A minibinder for DNA polymerase III subunit gamma/tau

The target, Roseobacter DNA polymerase III subunit gamma/tau (possibly a single domain of it): MKFSTQEVMAVPIQQAFDLLTEFSELEQAARRRGAQIQRLDALDGPAVGMQWMAVFVHRNRGRRVEVLLTELIAPHVIGVDFTSQGIKGQSRVELLALSPQRTRVMVSLEMRPGTLAARLLLQSLKIAKARLTERYKARVAQYLKELELKAEWQRPGED

The starting binder, 64 residues long: MDEDLEELLEAYFEYYMDFFDAELEKLDPDSEEYKKKKKEKDEFHDLFYLIMAFLNRYLFPDDQ

Folding the sequences together gives this model.
Amino acid sequence: MKFSTQEVMAVPIQQAFDLLTEFSELEQAARRRGAQIQRLDALDGPAVGMQWMAVFVHRNRGRRVEVLLTELIAPHVIGVDFTSQGIKGQSRVELLALSPQRTRVMVSLEMRPGTLAARLLLQSLKIAKARLTERYKARVAQYLKELELKAEWQRPGED
Amino acid sequence: MDEDLEELLEAYFEYYMDFFDAELEKLDPDSEEYKKKKKEKDEFHDLFYLIMAFLNRYLFPDDQ
Repeated sequence: MKFSTQEVMAVPIQQAFDLLTEFSELEQAARRRGAQIQRLDALDGPAVGMQWMAVFVHRNRGRRVEVLLTELIAPHVIGVDFTSQGIKGQSRVELLALSPQRTRVMVSLEMRPGTLAARLLLQSLKIAKARLTERYKARVAQYLKELELKAEWQRPGED
Repeated sequence: MDEDLEELLEAYFEYYMDFFDAELEKLDPDSEEYKKKKKEKDEFHDLFYLIMAFLNRYLFPDDQ
């Protein structure tokens, strides 16, 4: 099952990349939304091999997702692998400079089942794929707009 | 979560849970087939709630 979308950020490509790789900010954003996030590596900055354990608690049950940073090619590519209970997937962000002040951001997510249970779940989600795709696009666009606004606030008065 | 989407996903969940329960009723509780089917049911149950938690918190956090 695959989702993809693209947006344009009104920022230079290196700034877009830096915003999208502020992993400590992403960790805090996930924690504010109820995820328990733990680093599984000892790396000191954005680097391939960064690894997280995310636990999502729902109805008194914790569910684990492991995330591994697999690609970090500044300023163009960010890639992660993730696994949870028989689902394996990848998410990838690709950046393209449209102009010195405009960046195209292409985001994709793919999930594959490794168990019967995961296959049945993904088949159930497939029936709702159109609605899930619309929400995926909306959430990505909203997040990228928030980052774009953060960039503008950090540079007041600059034209 | 939008109410129509939640009802749809819950209907599929109930369908598969009923399927698993019907299959388990045909099996000897001490058999290896029963243990395997029970594990598949439990895995499906856990995955469904993981996905519902994710959808409600991250994809549809304040659906109006």

The site on the target combined a largely hydrophobic helical surface, including A117, L120, L121, L125 and I127, with neighbouring strands carrying F56 and H58. Arginines lined it in two groups: R59, R61 and R63 on the strand side, and R131, R135 and R139 on the helical side. The binder laid its first helix along the helical surface, while its second reached both that surface and the strands. All structures and outcomes here were predicted computationally, and none was checked by experiment.

1. The first design carried D2→S/L59→V. Binder D2, in the N-terminal loop, had formed a salt bridge with target R131, and L59, at the end of helix 2, had rested against target R135 and R139. Predicted binding was reduced, so the starting binder remained the current lead. Serine only grazed target R135, while valine kept backbone hydrogen bonds to R135 and R139 but no longer packed against R139. The shorter side chains may have covered this edge less well, though either swap could have been responsible.

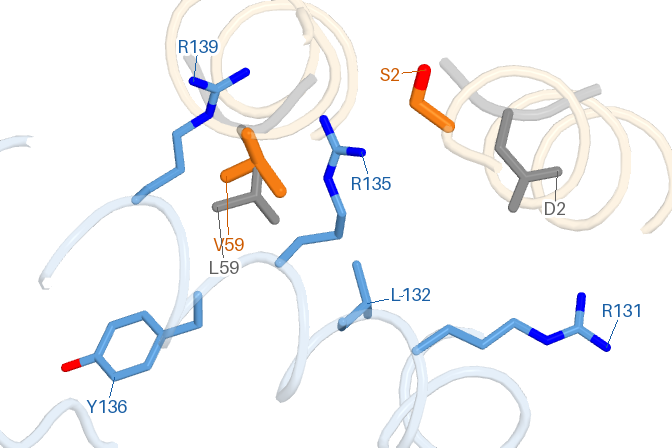
L59→V and D2→S near target R131, R135 and R139, with old side chains gray, new ones orange and target residues blue. In every panel, a dashed line is a polar contact in that particular model; only those that persist from model to model count as bonds in the text.

2. Y16→V replaced a helix 1 tyrosine that lay against target L120. Predicted binding was essentially unchanged, and the swap was not kept. Valine hardly reached L120, but binder Y12 gained a hydrogen bond to that residue's backbone and binder L9 met target S124, perhaps making up the difference.

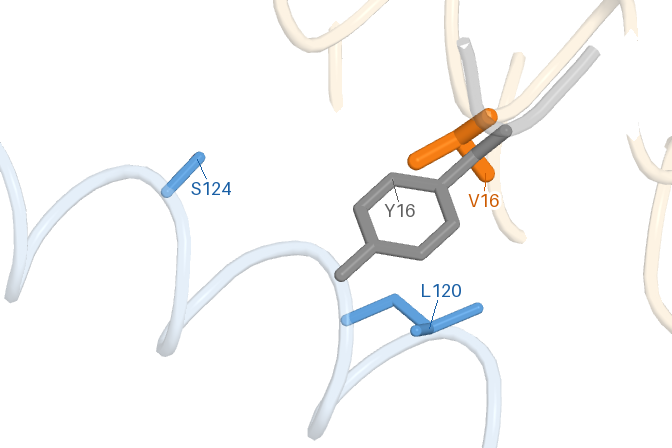
Y16→V beside target L120 and S124.

3. H45→G/F60→L altered a helix 2 histidine hydrogen-bonded to target R61 and a C-terminal loop phenylalanine lying against target L132 and R135. The pair reduced predicted binding and was dropped. The binder could not be placed reliably, leaving no contacts to interpret. Glycine may have loosened the helix, or leucine may have substituted poorly for the ring.

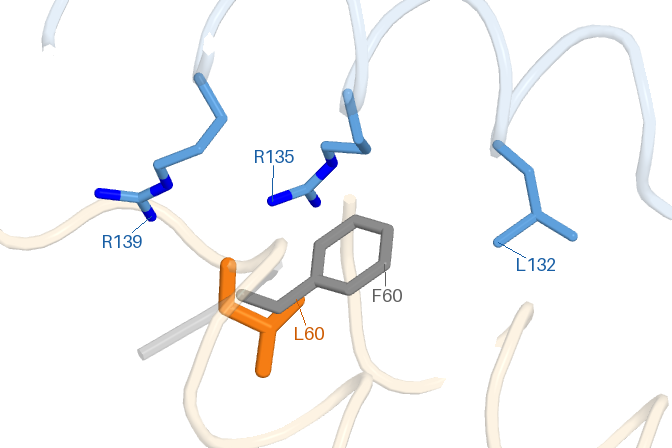
F60→L with target L132, R135 and R139.

4. In D2→K/Y12→H, the binder exchanged its salt-bridge partner for target R131 and a helix 1 tyrosine covering target S124 and I127. Predicted binding fell below that of the current lead. Lysine found no lasting partner, and histidine retained only I127. A positive charge near the arginines or the lost S124 contact could have accounted for this.

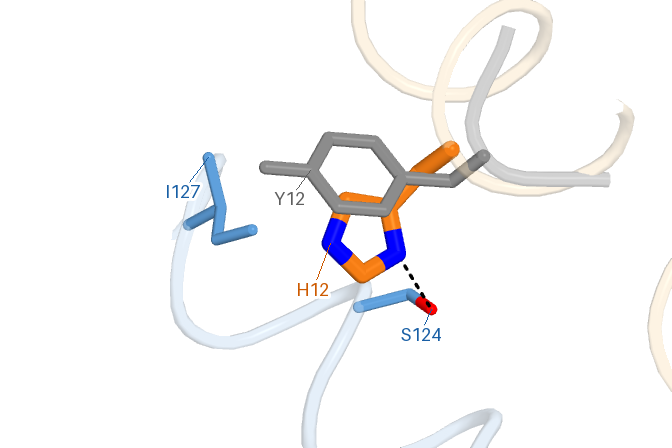
Y12→H next to target S124 and I127.

5. D2→Q/D46→H removed two binder acids: D2, paired with target R131, and D46 on helix 2, which bridged target R61 and R63. Predicted binding was greatly reduced, and the design was discarded. No dependable binding mode emerged. Losing charge pairing with both arginine groups at once was a plausible cause, as was a poor fit of the bulkier histidine.

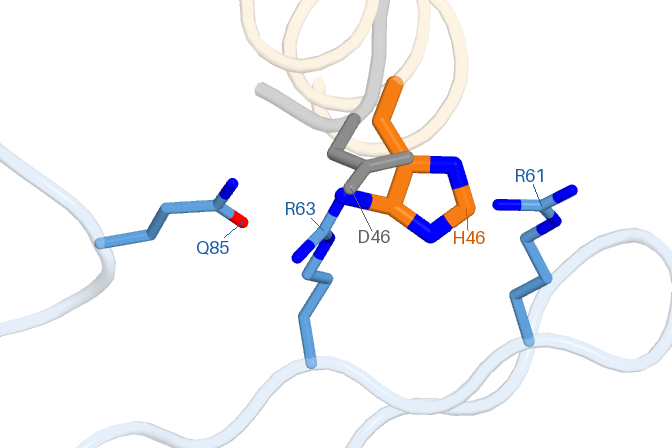
D46→H among target R61, R63 and Q85.

6. H45→I put a hydrophobic side chain in place of the histidine bonded to target R61. This left predicted binding about where it was, and the current lead stood. Isoleucine merely brushed R61, but binder Y49 now leaned on that arginine, and binder L50 reached target V65. The histidine's hydrogen bond appeared dispensable.

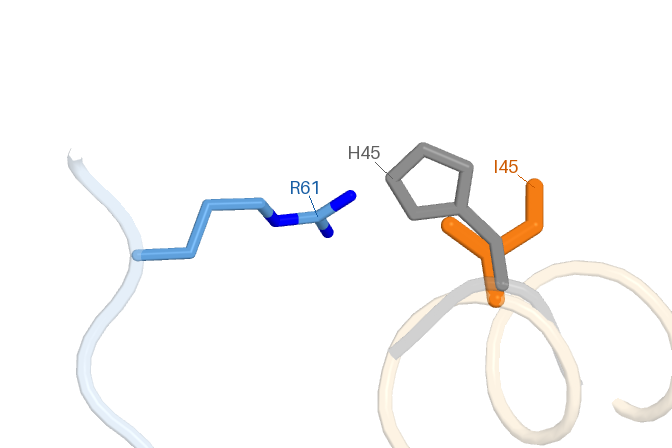
H45→I beside target R61.

7. D46→S, made alone, took away the carboxylate that paired with target R61 and R63. Predicted binding held steady, and the current lead kept its aspartate. Serine hydrogen-bonded to target R63, so a small polar residue seemed sufficient here. The large loss in design 5 was therefore unlikely to have come from these salt bridges alone.

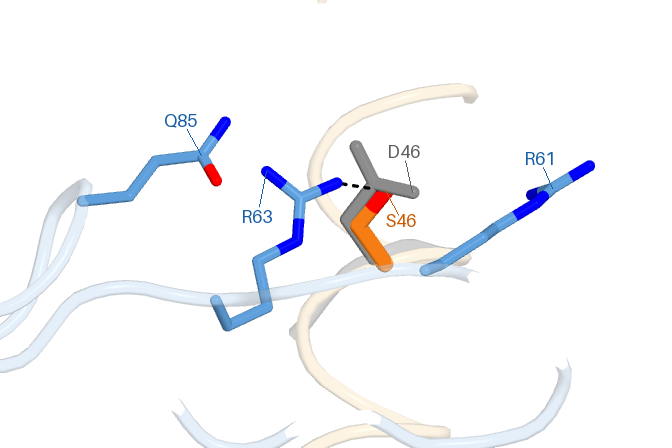
D46→S with target R61, R63 and Q85.

8. F44→Y/F60→I changed two binder phenylalanines, one on helix 2 against target A117, L120 and L121, the other against target L132 and R135. There was no appreciable change in predicted binding, and neither swap was retained. Tyrosine preserved the packing and added a hydrogen bond to target S124, whereas isoleucine scarcely met R135. A gain and a loss may have cancelled, or both may have mattered little.

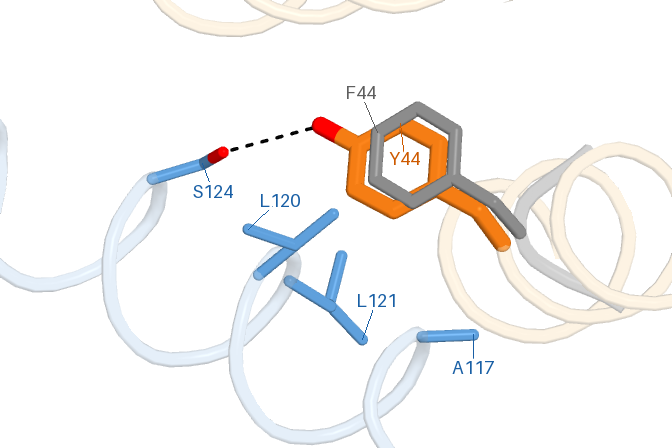
F44→Y against target A117, L120, L121 and S124.

9. A53→Y enlarged a helix 2 alanine that touched target H58. Predicted binding stayed level with the current lead, which was kept. Tyrosine still met H58 and hydrogen-bonded to the backbone of target R33, but binder Y49 lost its hydrogen bond to target R59. There seemed to be room for a ring, without any net benefit.

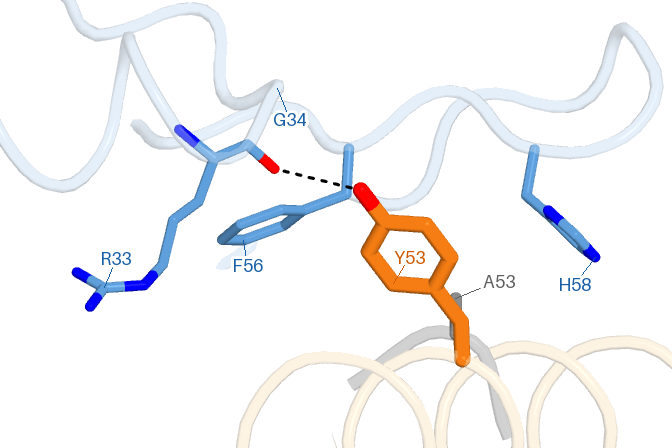
A53→Y near target R33, F56 and H58.

10. F19→W/L50→M combined a swap at a helix 1 position lacking any persistent target contact with one at a helix 2 leucine resting on target R63. Predicted binding improved greatly, and this design became the current lead. Methionine kept R63 and also reached target F56, while tryptophan still had no steady partner. The flexible, unbranched methionine, whose sulfur interacts favorably with aromatic rings, offered the likelier explanation, but neither swap was tried alone.

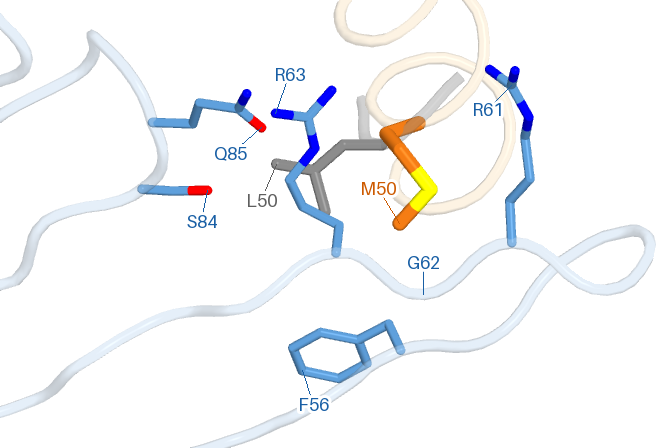
L50→M among target F56, R61, R63 and Q85.

11. I51→A/A53→G trimmed two helix 2 residues, the isoleucine packed against target L121 and L125 and the alanine against target H58. The result was improved predicted binding, and both swaps were carried forward. A51 retained only L121, G53 barely reached H58, and binder L47 gained contact with target L121. Less bulk may have let the helix settle better, although the contacts did not clearly explain the gain or show which swap produced it.

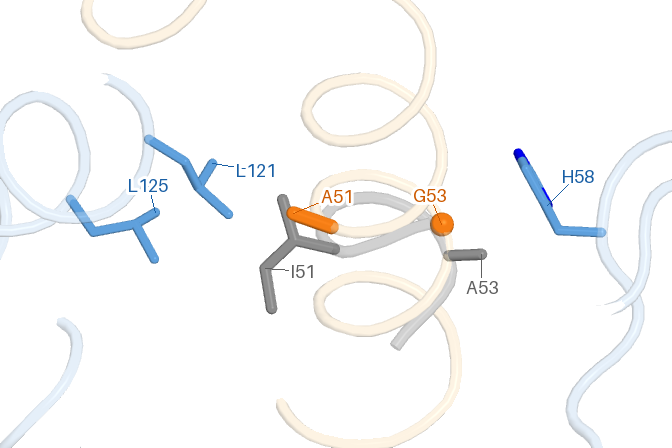
I51→A and A53→G with target H58, L121 and L125.

12. Y12→Q replaced the helix 1 ring lying over target S124 and I127. Predicted binding improved, making this the current lead. Glutamine held both contacts, and elsewhere binder F54 met target F56 while binder R57 lost a hydrogen bond to the backbone of target R33. A slimmer, flexible polar side chain probably suited this partly polar patch, and unlike the earlier histidine it spanned both residues.

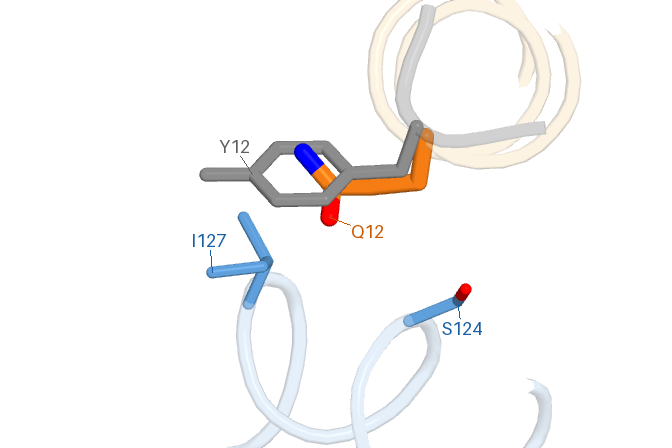
Y12→Q beside target S124 and I127.

13. E3→K reversed a charge early in helix 1, where the glutamate had no regular contact with the target. Predicted binding was unaffected, and the swap was left behind. Lysine found no partner either, which presumably made its charge unimportant.

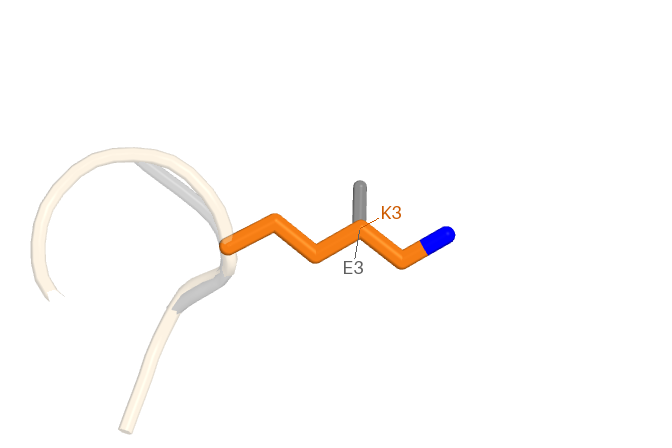
E3→K, with no target residue near enough to be drawn.

14. A51→E introduced an acid where the binder's alanine touched target L121. It reduced predicted binding and was not adopted. Glutamate formed a salt bridge with target R63 and contacted L121 and L125, but binder L47 lost its packing against target R63, as did binder Y49 against target R59. Pressing a charge between leucines and disturbing its neighbours likely cost more than the salt bridge returned.

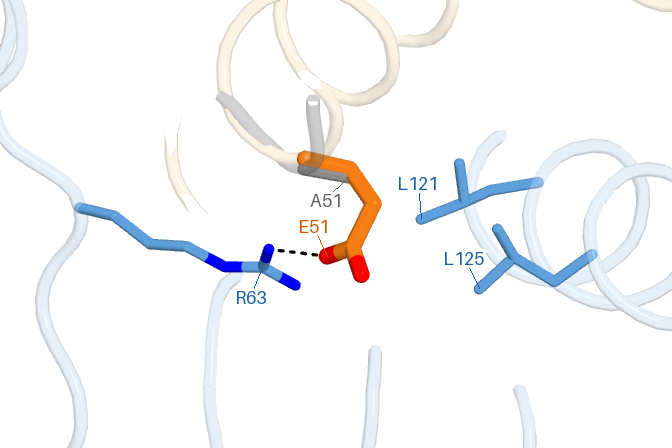
A51→E among target R63, L121 and L125.

15. A51→L/G53→L added hydrophobic bulk at the alanine on target L121 and the glycine just within reach of target H58. Relative to the current lead, predicted binding was reduced. L51 packed against L121 and L125, and L53 against H58, yet binder L47 and Y49 lost the same contacts as in design 14, and binder L9 left target L125. Since position 53 had tolerated tyrosine earlier, crowding at 51 seemed the more probable cause.

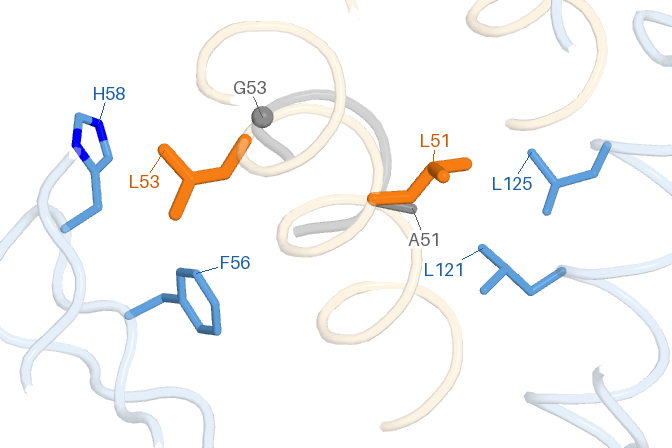
A51→L and G53→L with target F56, H58, L121 and L125.

16. D18→N/K37→R made conservative changes to a helix 1 aspartate with no stable target contact and a helix 2 lysine that skimmed target L116. Predicted binding remained much the same, so neither was taken up. Asparagine stayed unengaged and arginine only skimmed L116 in turn, suggesting that both positions were peripheral.

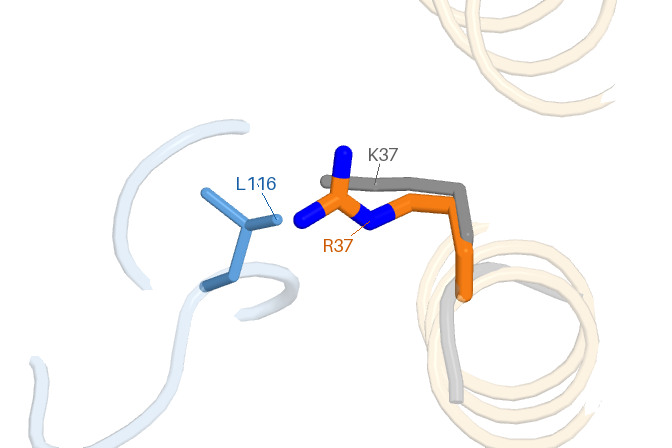
K37→R near target L116.

17. Y16→I/F60→L removed two binder rings. In the current lead, Y16 lay on target L120 and hydrogen-bonded to Q123, while F60 covered target L132 and R135. Predicted binding declined, and the pair was rejected. Isoleucine kept L120 without the hydrogen bond, and L60 made only a backbone hydrogen bond to R135. Both designs containing F60→L had fared worse, which cast suspicion on it, but it was never isolated and the lost Q123 bond may also have counted.

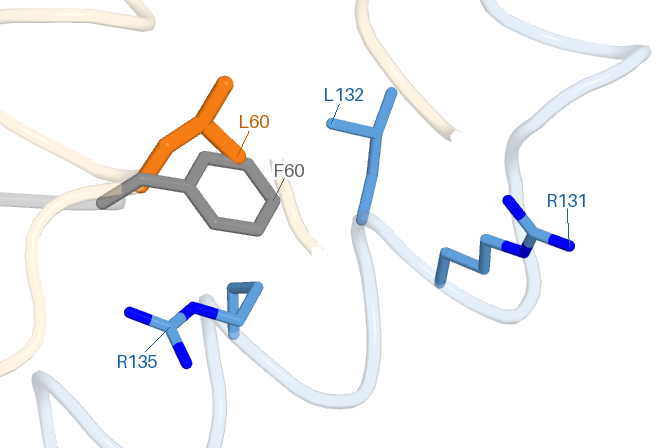
F60→L beside target R131, L132 and R135.

18. D2→P/N56→D replaced the aspartate paired with target R131 and a helix 2 asparagine that had no consistent partner. Predicted binding came out about equal, and the current lead stayed. Proline made only glancing contact with R131, and D56 remained free. Binder D4 took over the salt bridge, which probably cushioned the loss.

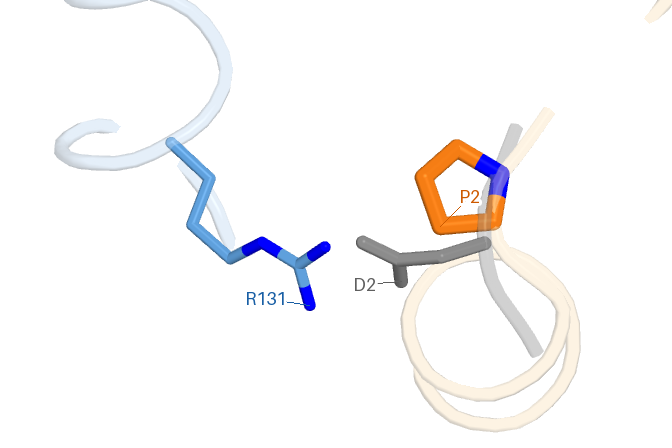
D2→P next to target R131.

19. D2→P/Y15→K gave up the same partner of target R131, along with a helix 1 tyrosine that did not steadily touch the target. Predicted binding was effectively unchanged, and the swaps were not kept. K15 made no lasting contact, and binder D4 again paired with R131, suggesting that either nearby acid could serve.

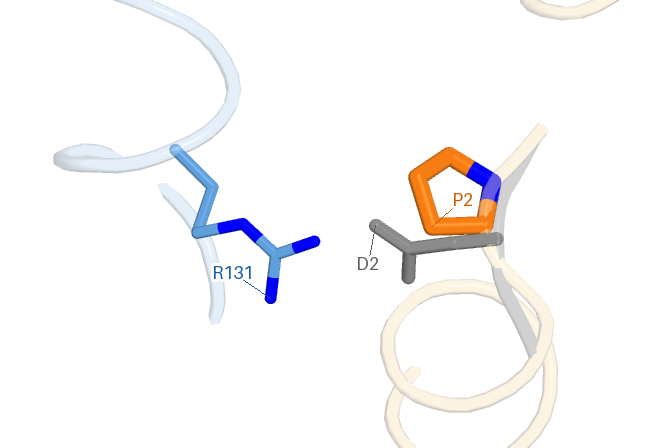
D2→P and target R131.

The best binder overall was design 12, which carried Y12→Q/F19→W/L50→M/I51→A/A53→G. Its predicted binding was greatly improved over the start, and its interface was modelled with confidence.

Its sequence: MDEDLEELLEAQFEYYMDWFDAELEKLDPDSEEYKKKKKEKDEFHDLFYMAMGFLNRYLFPDDQ

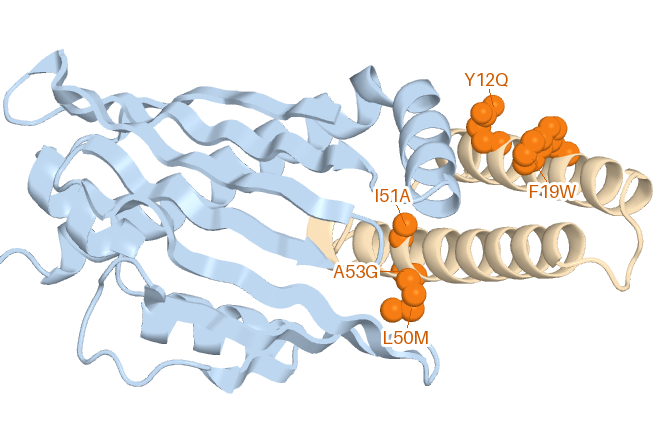
The whole final complex, with the target pale blue, the binder pale orange and side chains that differ from the start as orange spheres.

Taken together, the predictions favored a hydrophobic core with polar edges. In the final model, binder F44, L47 and F48 covered the target patch around A117 and L121, while binder L5, L8 and L9 followed the target helix from L125 to R131. Binder W19 and F20 met target L116, and binder M50, F54 and Y58 gathered around target F56. Many of these positions were never varied, so their importance was inferred from contacts alone.

The preferred binder side chains were glutamine at 12, the only gain traced to a single swap; methionine at 50, introduced with tryptophan at 19; and small residues at 51 and 53, also introduced together. The predictions supported keeping L59 and F60 against the target's R135 region, an acid near the N-terminus for target R131, and aspartate or serine at 46.

They argued against bulk or charge at binder position 51 and, less certainly because the swaps were paired, against leucine at 60, glycine at 45, histidine at 12, or replacing the acids at 2 and 46 together. An added hydrogen bond or salt bridge did not reliably improve predicted binding, which seemed to depend more on how well helix 2 sat against the target as a whole.